# Fitting a nanobody to a glyoxalase surface

The starting design is a 119-residue nanobody that rests all three of its binding loops, the CDRs, against a helix and the following loop of a glyoxalase from an Oscillospiraceae bacterium.

Target: MRLKNILIVVKDIEKSRKFCHDLFGIDLVLDNDGNMILTEGLVLQDEKIWKSFLDKDIVPKSDSCELYFEEQDIESFVEKLERLYPTIEYVNHFMTHSWGQRVIRFYDLDGNLIEVGTPM

Starting binder: EVQLVESGGGLVQPGGSLRLSCAASGFTFSNHAMSWVRQAPGKGLEWVSYITAYTGITNYADSVKGRFTISRDNSKNTLYLQMNSLRAEDTASYYCARAKYTPYEYDVWGQGTLVTVSS

Residues are numbered sequentially along each chain, without an antibody numbering scheme. The binder's CDR1 lies along the target loop from T87 to H93, CDR2 gathers around E82 on the target helix, and CDR3 meets target P86 and T87. All structures and binding effects here are computed rather than measured, so they may be mistaken. Each mutant is built on, and compared with, the best design so far, called the incumbent.

## 1. Y54V

Problem: In CDR2, binder Y54 rests against target V78, Y90, H93 and F94, while its backbone hydrogen-bonds to E82. Would Y54V help or hurt the interaction?

Solution: Neither, really, according to the prediction, so the incumbent stays. Valine keeps the same partners and the backbone bond, suggesting that this patch does not require an aromatic ring.

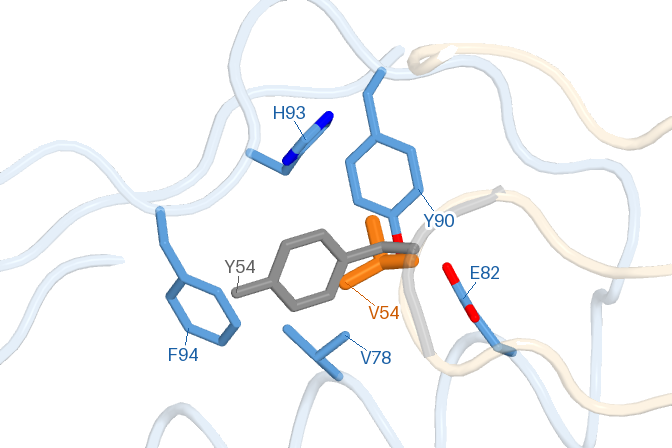
Y54V beside target V78, E82, Y90, H93 and F94, with the old side chain gray, the new one orange and target residues blue. Here and below, any dashes link polar atoms that lie close in one sampled model; the text follows the consensus of the predictions, so the two can differ.

## 2. A33L

Problem: Binder A33, in CDR1, sits against target T87. Is A33L affinity-enhancing, affinity-reducing or neutral?

Solution: It is predicted to be strongly affinity-reducing and is dropped. The mutant has no reliable bound position, possibly because a space that suits a methyl group cannot hold leucine.

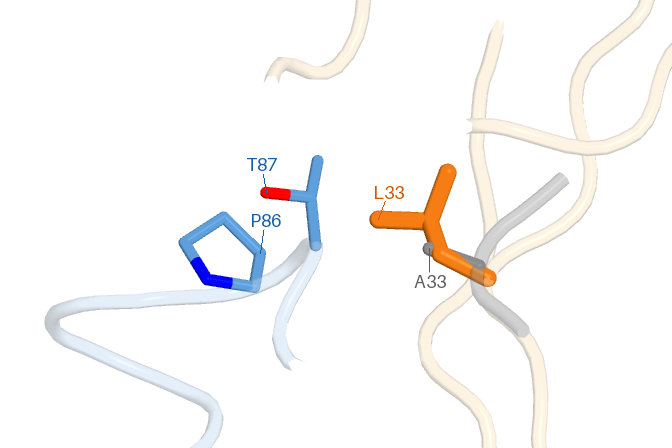
A33L with target P86 and T87.

## 3. T52I/A99V

Problem: Binder T52, in CDR2, hydrogen-bonds to target E82 and lies against E82 and P86. Binder A99, in CDR3, touches target T87. Would T52I/A99V outcompete the incumbent?

Solution: No, it is expected to lose by a wide margin. No convincing complex emerges. A lost hydroxyl or added bulk could be responsible, but this pair alone cannot separate the two mutations.

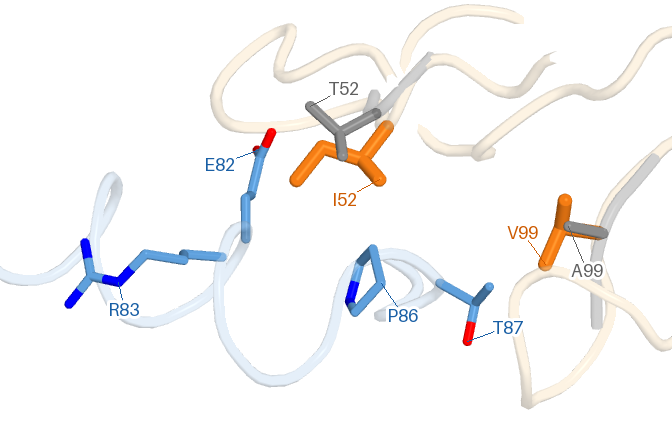
T52I/A99V laid onto the earlier design's pose, with target E82, R83, P86 and T87.

## 4. G56K

Problem: Binder G56, in CDR2, only grazes target E82. For binding, is G56K an upgrade or a downgrade?

Solution: Neither; it is a predicted sideways move, and glycine stays. Lysine could in principle pair with glutamate, but it makes only the same glancing contact.

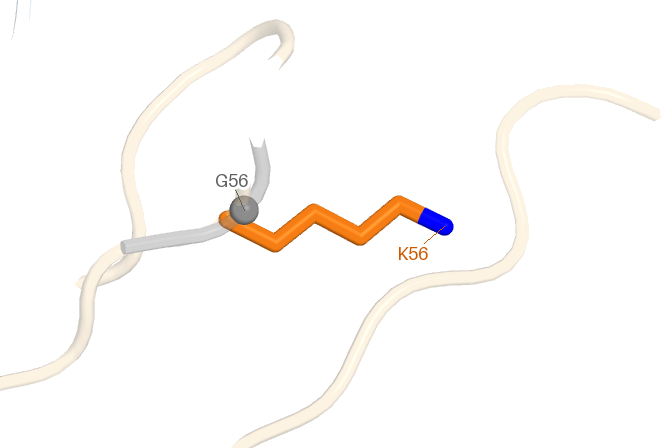
G56K, with no target residue close enough to be drawn.

## 5. T52I

Problem: This time binder T52, with its hydrogen bond to target E82, is changed alone. Is T52I worth synthesizing if the goal is tighter binding?

Solution: No, it is predicted to bind far worse, with no dependable docking arrangement even when binder A99 is left intact. Isoleucine replaces the hydroxyl with a larger, nonpolar group, which probably deprives the target's carboxylate of a partner and may crowd it too.

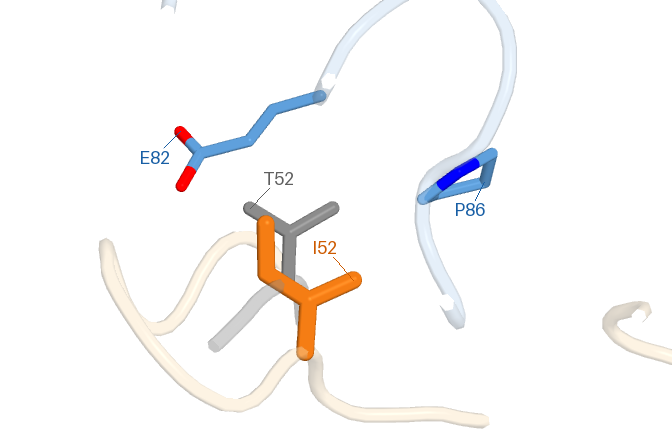
T52I with target E82 and P86.

## 6. T52I/P103F

Problem: Binder P103, in CDR3, leans on target P86 and T87, while binder T52 holds target E82. Is T52I/P103F a stronger binder than the incumbent?

Solution: No, it is computed to be much weaker, and its placement is uncertain. T52I already does comparable damage alone, so all we learn about P103F is that it offers no rescue.

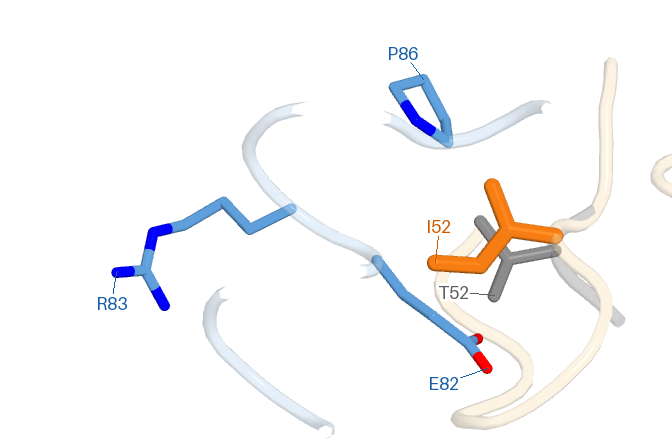
T52I in the double mutant, laid onto the earlier design's pose, with target E82, R83 and P86.

## 7. N31I

Problem: Binder N31, in CDR1, nestles against target Y90 and hydrogen-bonds to that residue's backbone through both its own backbone and its side chain. Would N31I help or hurt?

Solution: Hurt, and badly, in the prediction, so asparagine stays. No trustworthy binding mode remains. Isoleucine has no amide to offer, and it likely sits poorly against the exposed polar backbone.

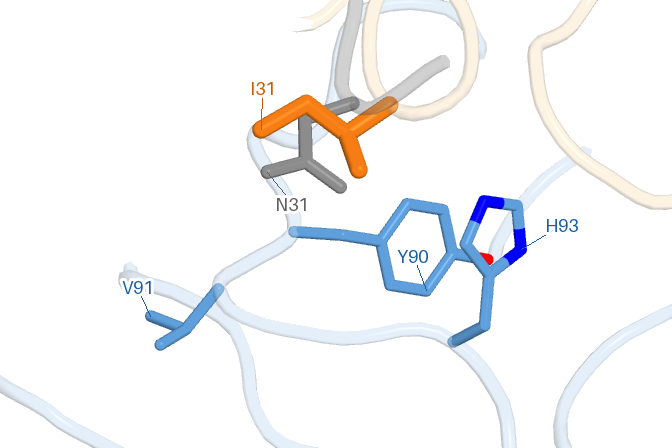
N31I with target Y90, V91 and H93.

## 8. Y50L/Y101S

Problem: Binder Y50, in CDR2, rests on target P86. Binder Y101, in CDR3, hydrogen-bonds through its backbone to target T87. Does Y50L/Y101S enhance affinity, reduce it or leave it alone?

Solution: It enhances predicted affinity and becomes the incumbent. S101 keeps the backbone bond, settles against target I88 and hydrogen-bonds to the backbones of target E89 and Y107. Binder T102 gains a bond to the backbone of target L109. Meanwhile, L50 only brushes target P86 and T87, and binder P103 eases away from T87.

Serine's small size may let its hydroxyl reach backbone groups that tyrosine's cannot, though the gain belongs to the two mutations together.

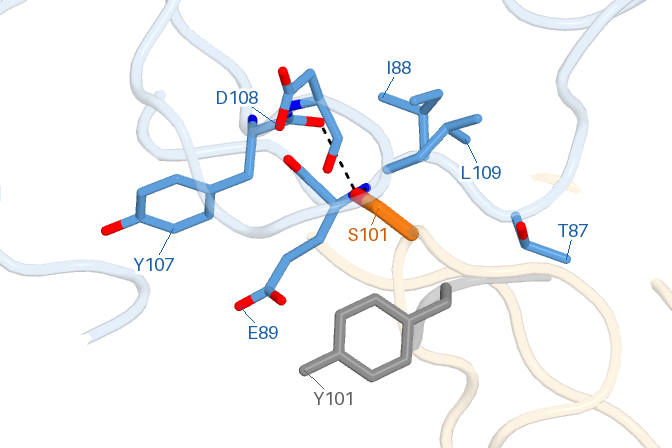
Y101S, with the old binder laid onto the new pose, among target T87, I88, E89, Y107, D108 and L109.

## 9. N59D

Problem: Binder N59, in CDR2, makes marginal contact with target P86. Would N59D outcompete the incumbent?

Solution: Plausibly not; they are modelled as evenly matched, and asparagine stays. Aspartate finds no lasting contact, and there was apparently little to lose at this edge.

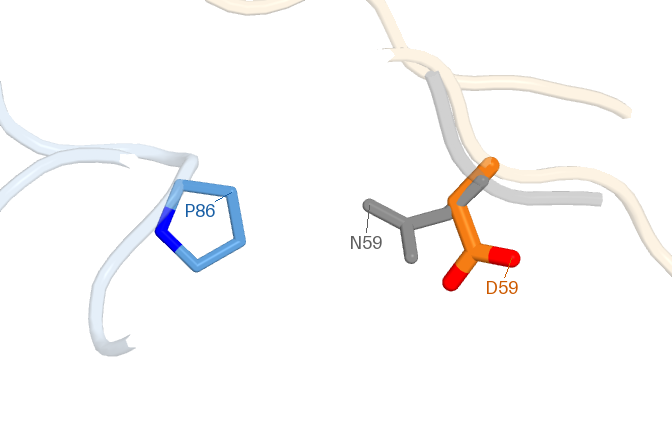
N59D with target P86.

## 10. L50E/P103H

Problem: Binder L50 lightly touches target P86 and T87, and binder P103 skims target T87 and L109. Is L50E/P103H an upgrade or a downgrade?

Solution: A predicted downgrade, so neither mutation is kept. E50 presses against target P86, but H103 has no stable partner, and binder S101 loses its bond to the backbone of target Y107. Removing proline may loosen CDR3, or glutamate may be costly to bury; either could contribute.

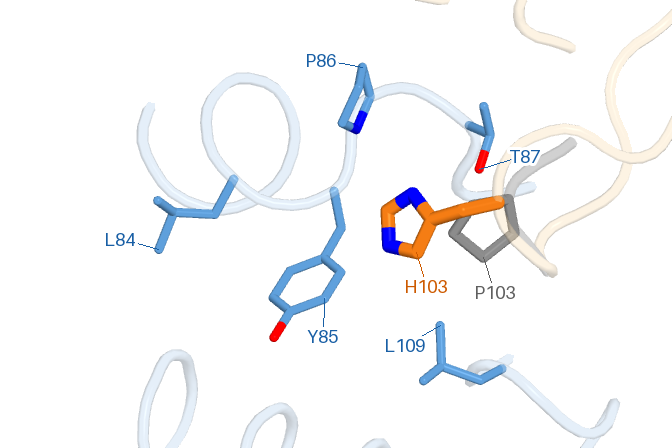
P103H with target L84, Y85, P86, T87 and L109.

## 11. Y54V

Problem: With Y50L/Y101S in place, binder Y54 still contacts target V78, Y90, H93 and F94, and its backbone still bonds to E82. Is Y54V worth synthesizing in this background?

Solution: Yes, likely worth it: predicted binding improves, making this the incumbent. Valine preserves those contacts and also fits against target E82. The same mutation is neutral in the starting design, so its value seems to depend on context, perhaps through a subtle change in how the binder sits.

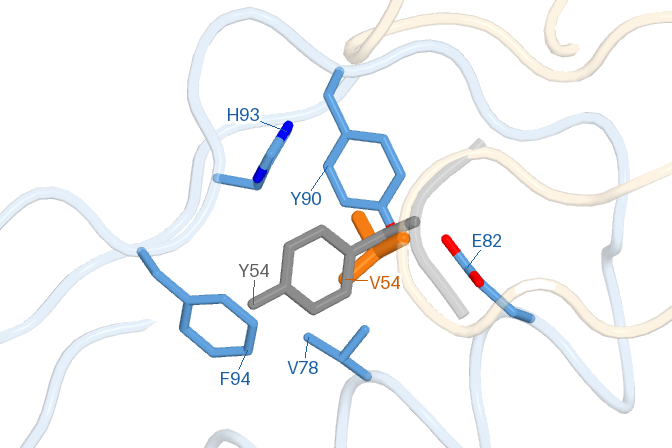
Y54V with target V78, E82, Y90, H93 and F94.

## 12. S30K

Problem: Binder S30, in CDR1, uses its backbone to hydrogen-bond to target H93. Is S30K a stronger binder than the incumbent?

Solution: No, it is computed to be equivalent and is not adopted. Lysine retains the bond and lays its side chain against target H93 without evident benefit. The backbone seems to do the useful work here.

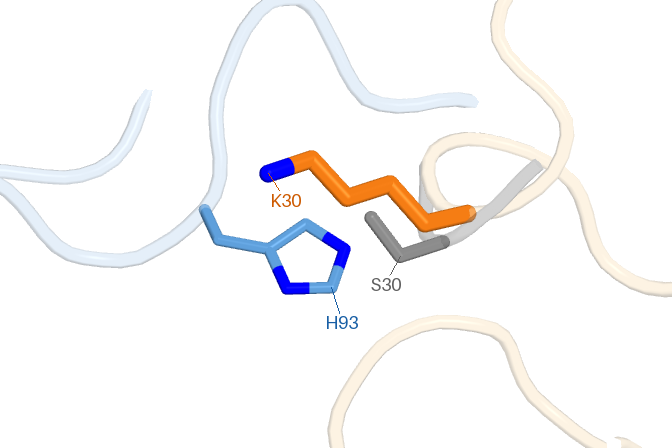
S30K with target H93.

## 13. A53G/N59W

Problem: In CDR2, binder A53 sits against target Y90, and binder N59 just reaches target P86. Would A53G/N59W help or hurt?

Solution: It is expected to hurt, and the incumbent stands. G53 gives up target Y90 and merely grazes E82, while W59 only skims target R83 and P86. Binder A33 and L50 lose their packing against target T87 and P86, respectively.

CDR1 also adjusts: binder S30 trades its backbone bond to target H93 for a side-chain bond and packing, and binder N31 gains a bond to the backbone of target Y90. Losing alanine's methyl group may unsettle the fit, but tryptophan could share the blame.

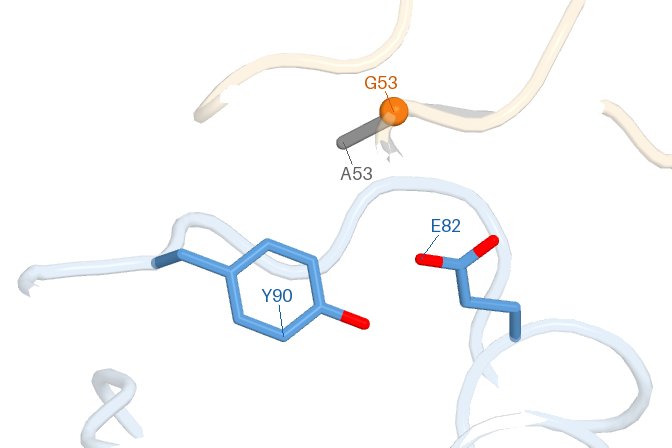
A53G with target E82 and Y90.

## 14. K100G

Problem: Binder K100, in CDR3, hydrogen-bonds to target T87 through its backbone. Is K100G affinity-enhancing, affinity-reducing or neutral?

Solution: Affinity-reducing, by prediction, so lysine stays. The backbone bond survives, but binder S101 loses its packing against target I88 and its bond to the E89 backbone, and binder L50 slips from target P86. Glycine's flexibility probably makes the loop worse at positioning the neighbouring serine.

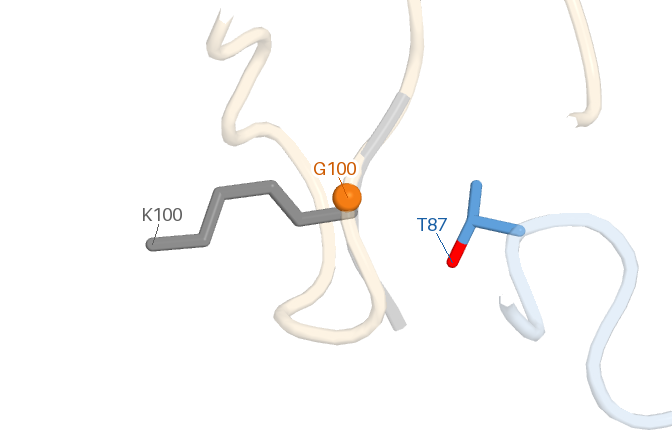
K100G with target T87.

## 15. S101E

Problem: Binder S101 touches target I88 and bonds to T87 and the backbones of E89 and Y107. Would S101E outcompete the incumbent?

Solution: No, it is predicted to lose. Glutamate forfeits that network and barely reaches target T87 and L109. Binder T102 loses its bond to target L109, and binder A33 its packing against T87, although binder N31 gains a bond to the backbone of target Y90. Glutamate is likely too long for this niche, and its carboxylate cannot donate a hydrogen bond.

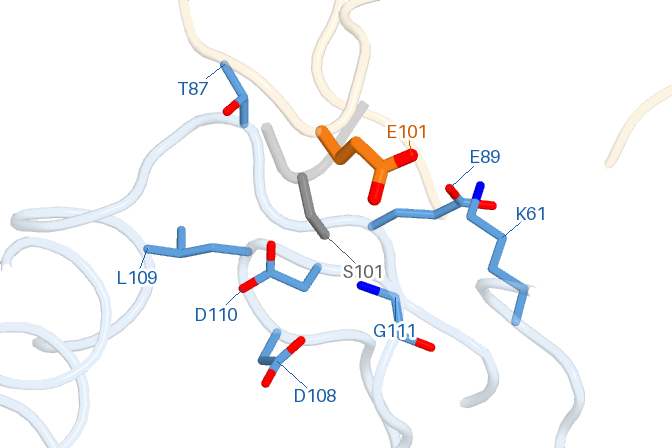
S101E with target K61, T87, E89, D108, L109, D110 and G111.

## 16. T102D

Problem: Binder T102, in CDR3, hydrogen-bonds to the backbone of target L109. Is T102D an upgrade or a downgrade?

Solution: Neither; modelled binding moves sideways, and threonine stays. Aspartate drops the bond and has only faint contact with target K11, T87 and L109. The bond may be dispensable, or attraction to the nearby lysine may offset its loss.

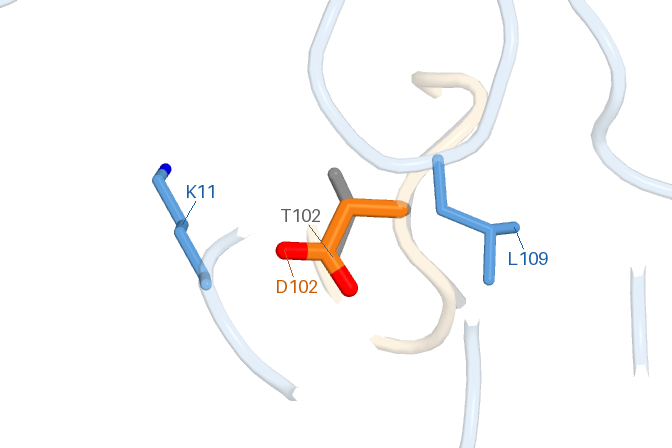
T102D with target K11 and L109.

## 17. T52G/A53S

Problem: Binder T52 bonds to target E82 and fits against E82 and P86, while binder A53 touches target Y90. Is T52G/A53S worth synthesizing for tighter binding?

Solution: No, it is expected to bind far worse. S53 still meets target Y90, but G52 loses the hydrogen bond and most of its contact with E82 and P86. As with T52I, the missing hydroxyl is a plausible cause, though a contribution from A53S cannot be excluded.

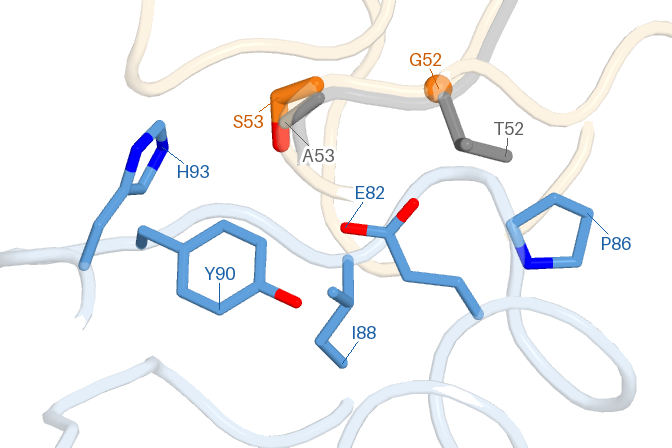
T52G/A53S with target E82, P86, I88, Y90 and H93.

## 18. Y104G

Problem: Binder Y104, in CDR3, has no persistent contact with the target. Is Y104G a stronger binder than the incumbent?

Solution: Yes, it is predicted to be stronger and takes over as incumbent. Glycine does not engage the target either, so the contacts do not explain the gain.

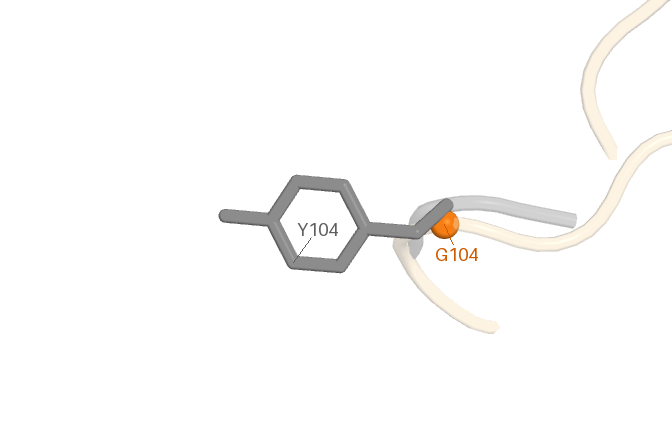
Y104G, with no target residue near enough to be drawn.

## What this target wants from a binder

The best design overall carries Y50L/Y54V/Y101S/Y104G. Its predicted binding is far better than that of the starting design, and its interface is modelled with confidence.

Final binder: EVQLVESGGGLVQPGGSLRLSCAASGFTFSNHAMSWVRQAPGKGLEWVSLITAVTGITNYADSVKGRFTISRDNSKNTLYLQMNSLRAEDTASYYCARAKSTPGEYDVWGQGTLVTVSS

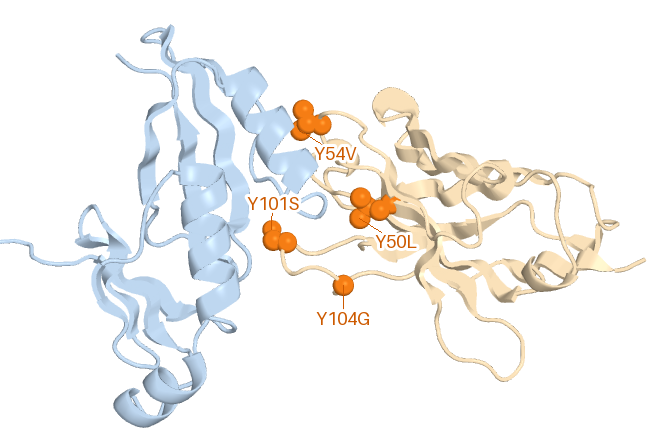
The whole final complex, with the target pale blue, the binder pale orange and the side chains that differ from the start as orange spheres.

The predictions favor compact polar side chains at the anchor points. Binder T52 and T55 offer hydroxyls to target E82, binder N31 offers an amide to the target backbone around Y90 and V91, and binder S101 reaches the backbones of target E89 and Y107. That serine's benefit is seen only together with leucine at binder position 50.

Around these anchors, they favor modest nonpolar residues: binder A33 against target T87, binder A53 against target Y90 and, once Y50L/Y101S is present, binder V54 against target V78, Y90, H93 and F94. In CDR3, they prefer lysine to glycine at position 100 but glycine to tyrosine at 104, so residues without side-chain contacts deserve attention too.

The changes to avoid, on these predictions, are removing the polar group at binder position 31 or 52, enlarging A33 to leucine, and putting a long, charged residue at 101. The charges introduced singly at binder positions 30, 56, 59 and 102 bring no computed gain. This surface appears to reward close fit and well-placed hydrogen bonds more than added size or charge.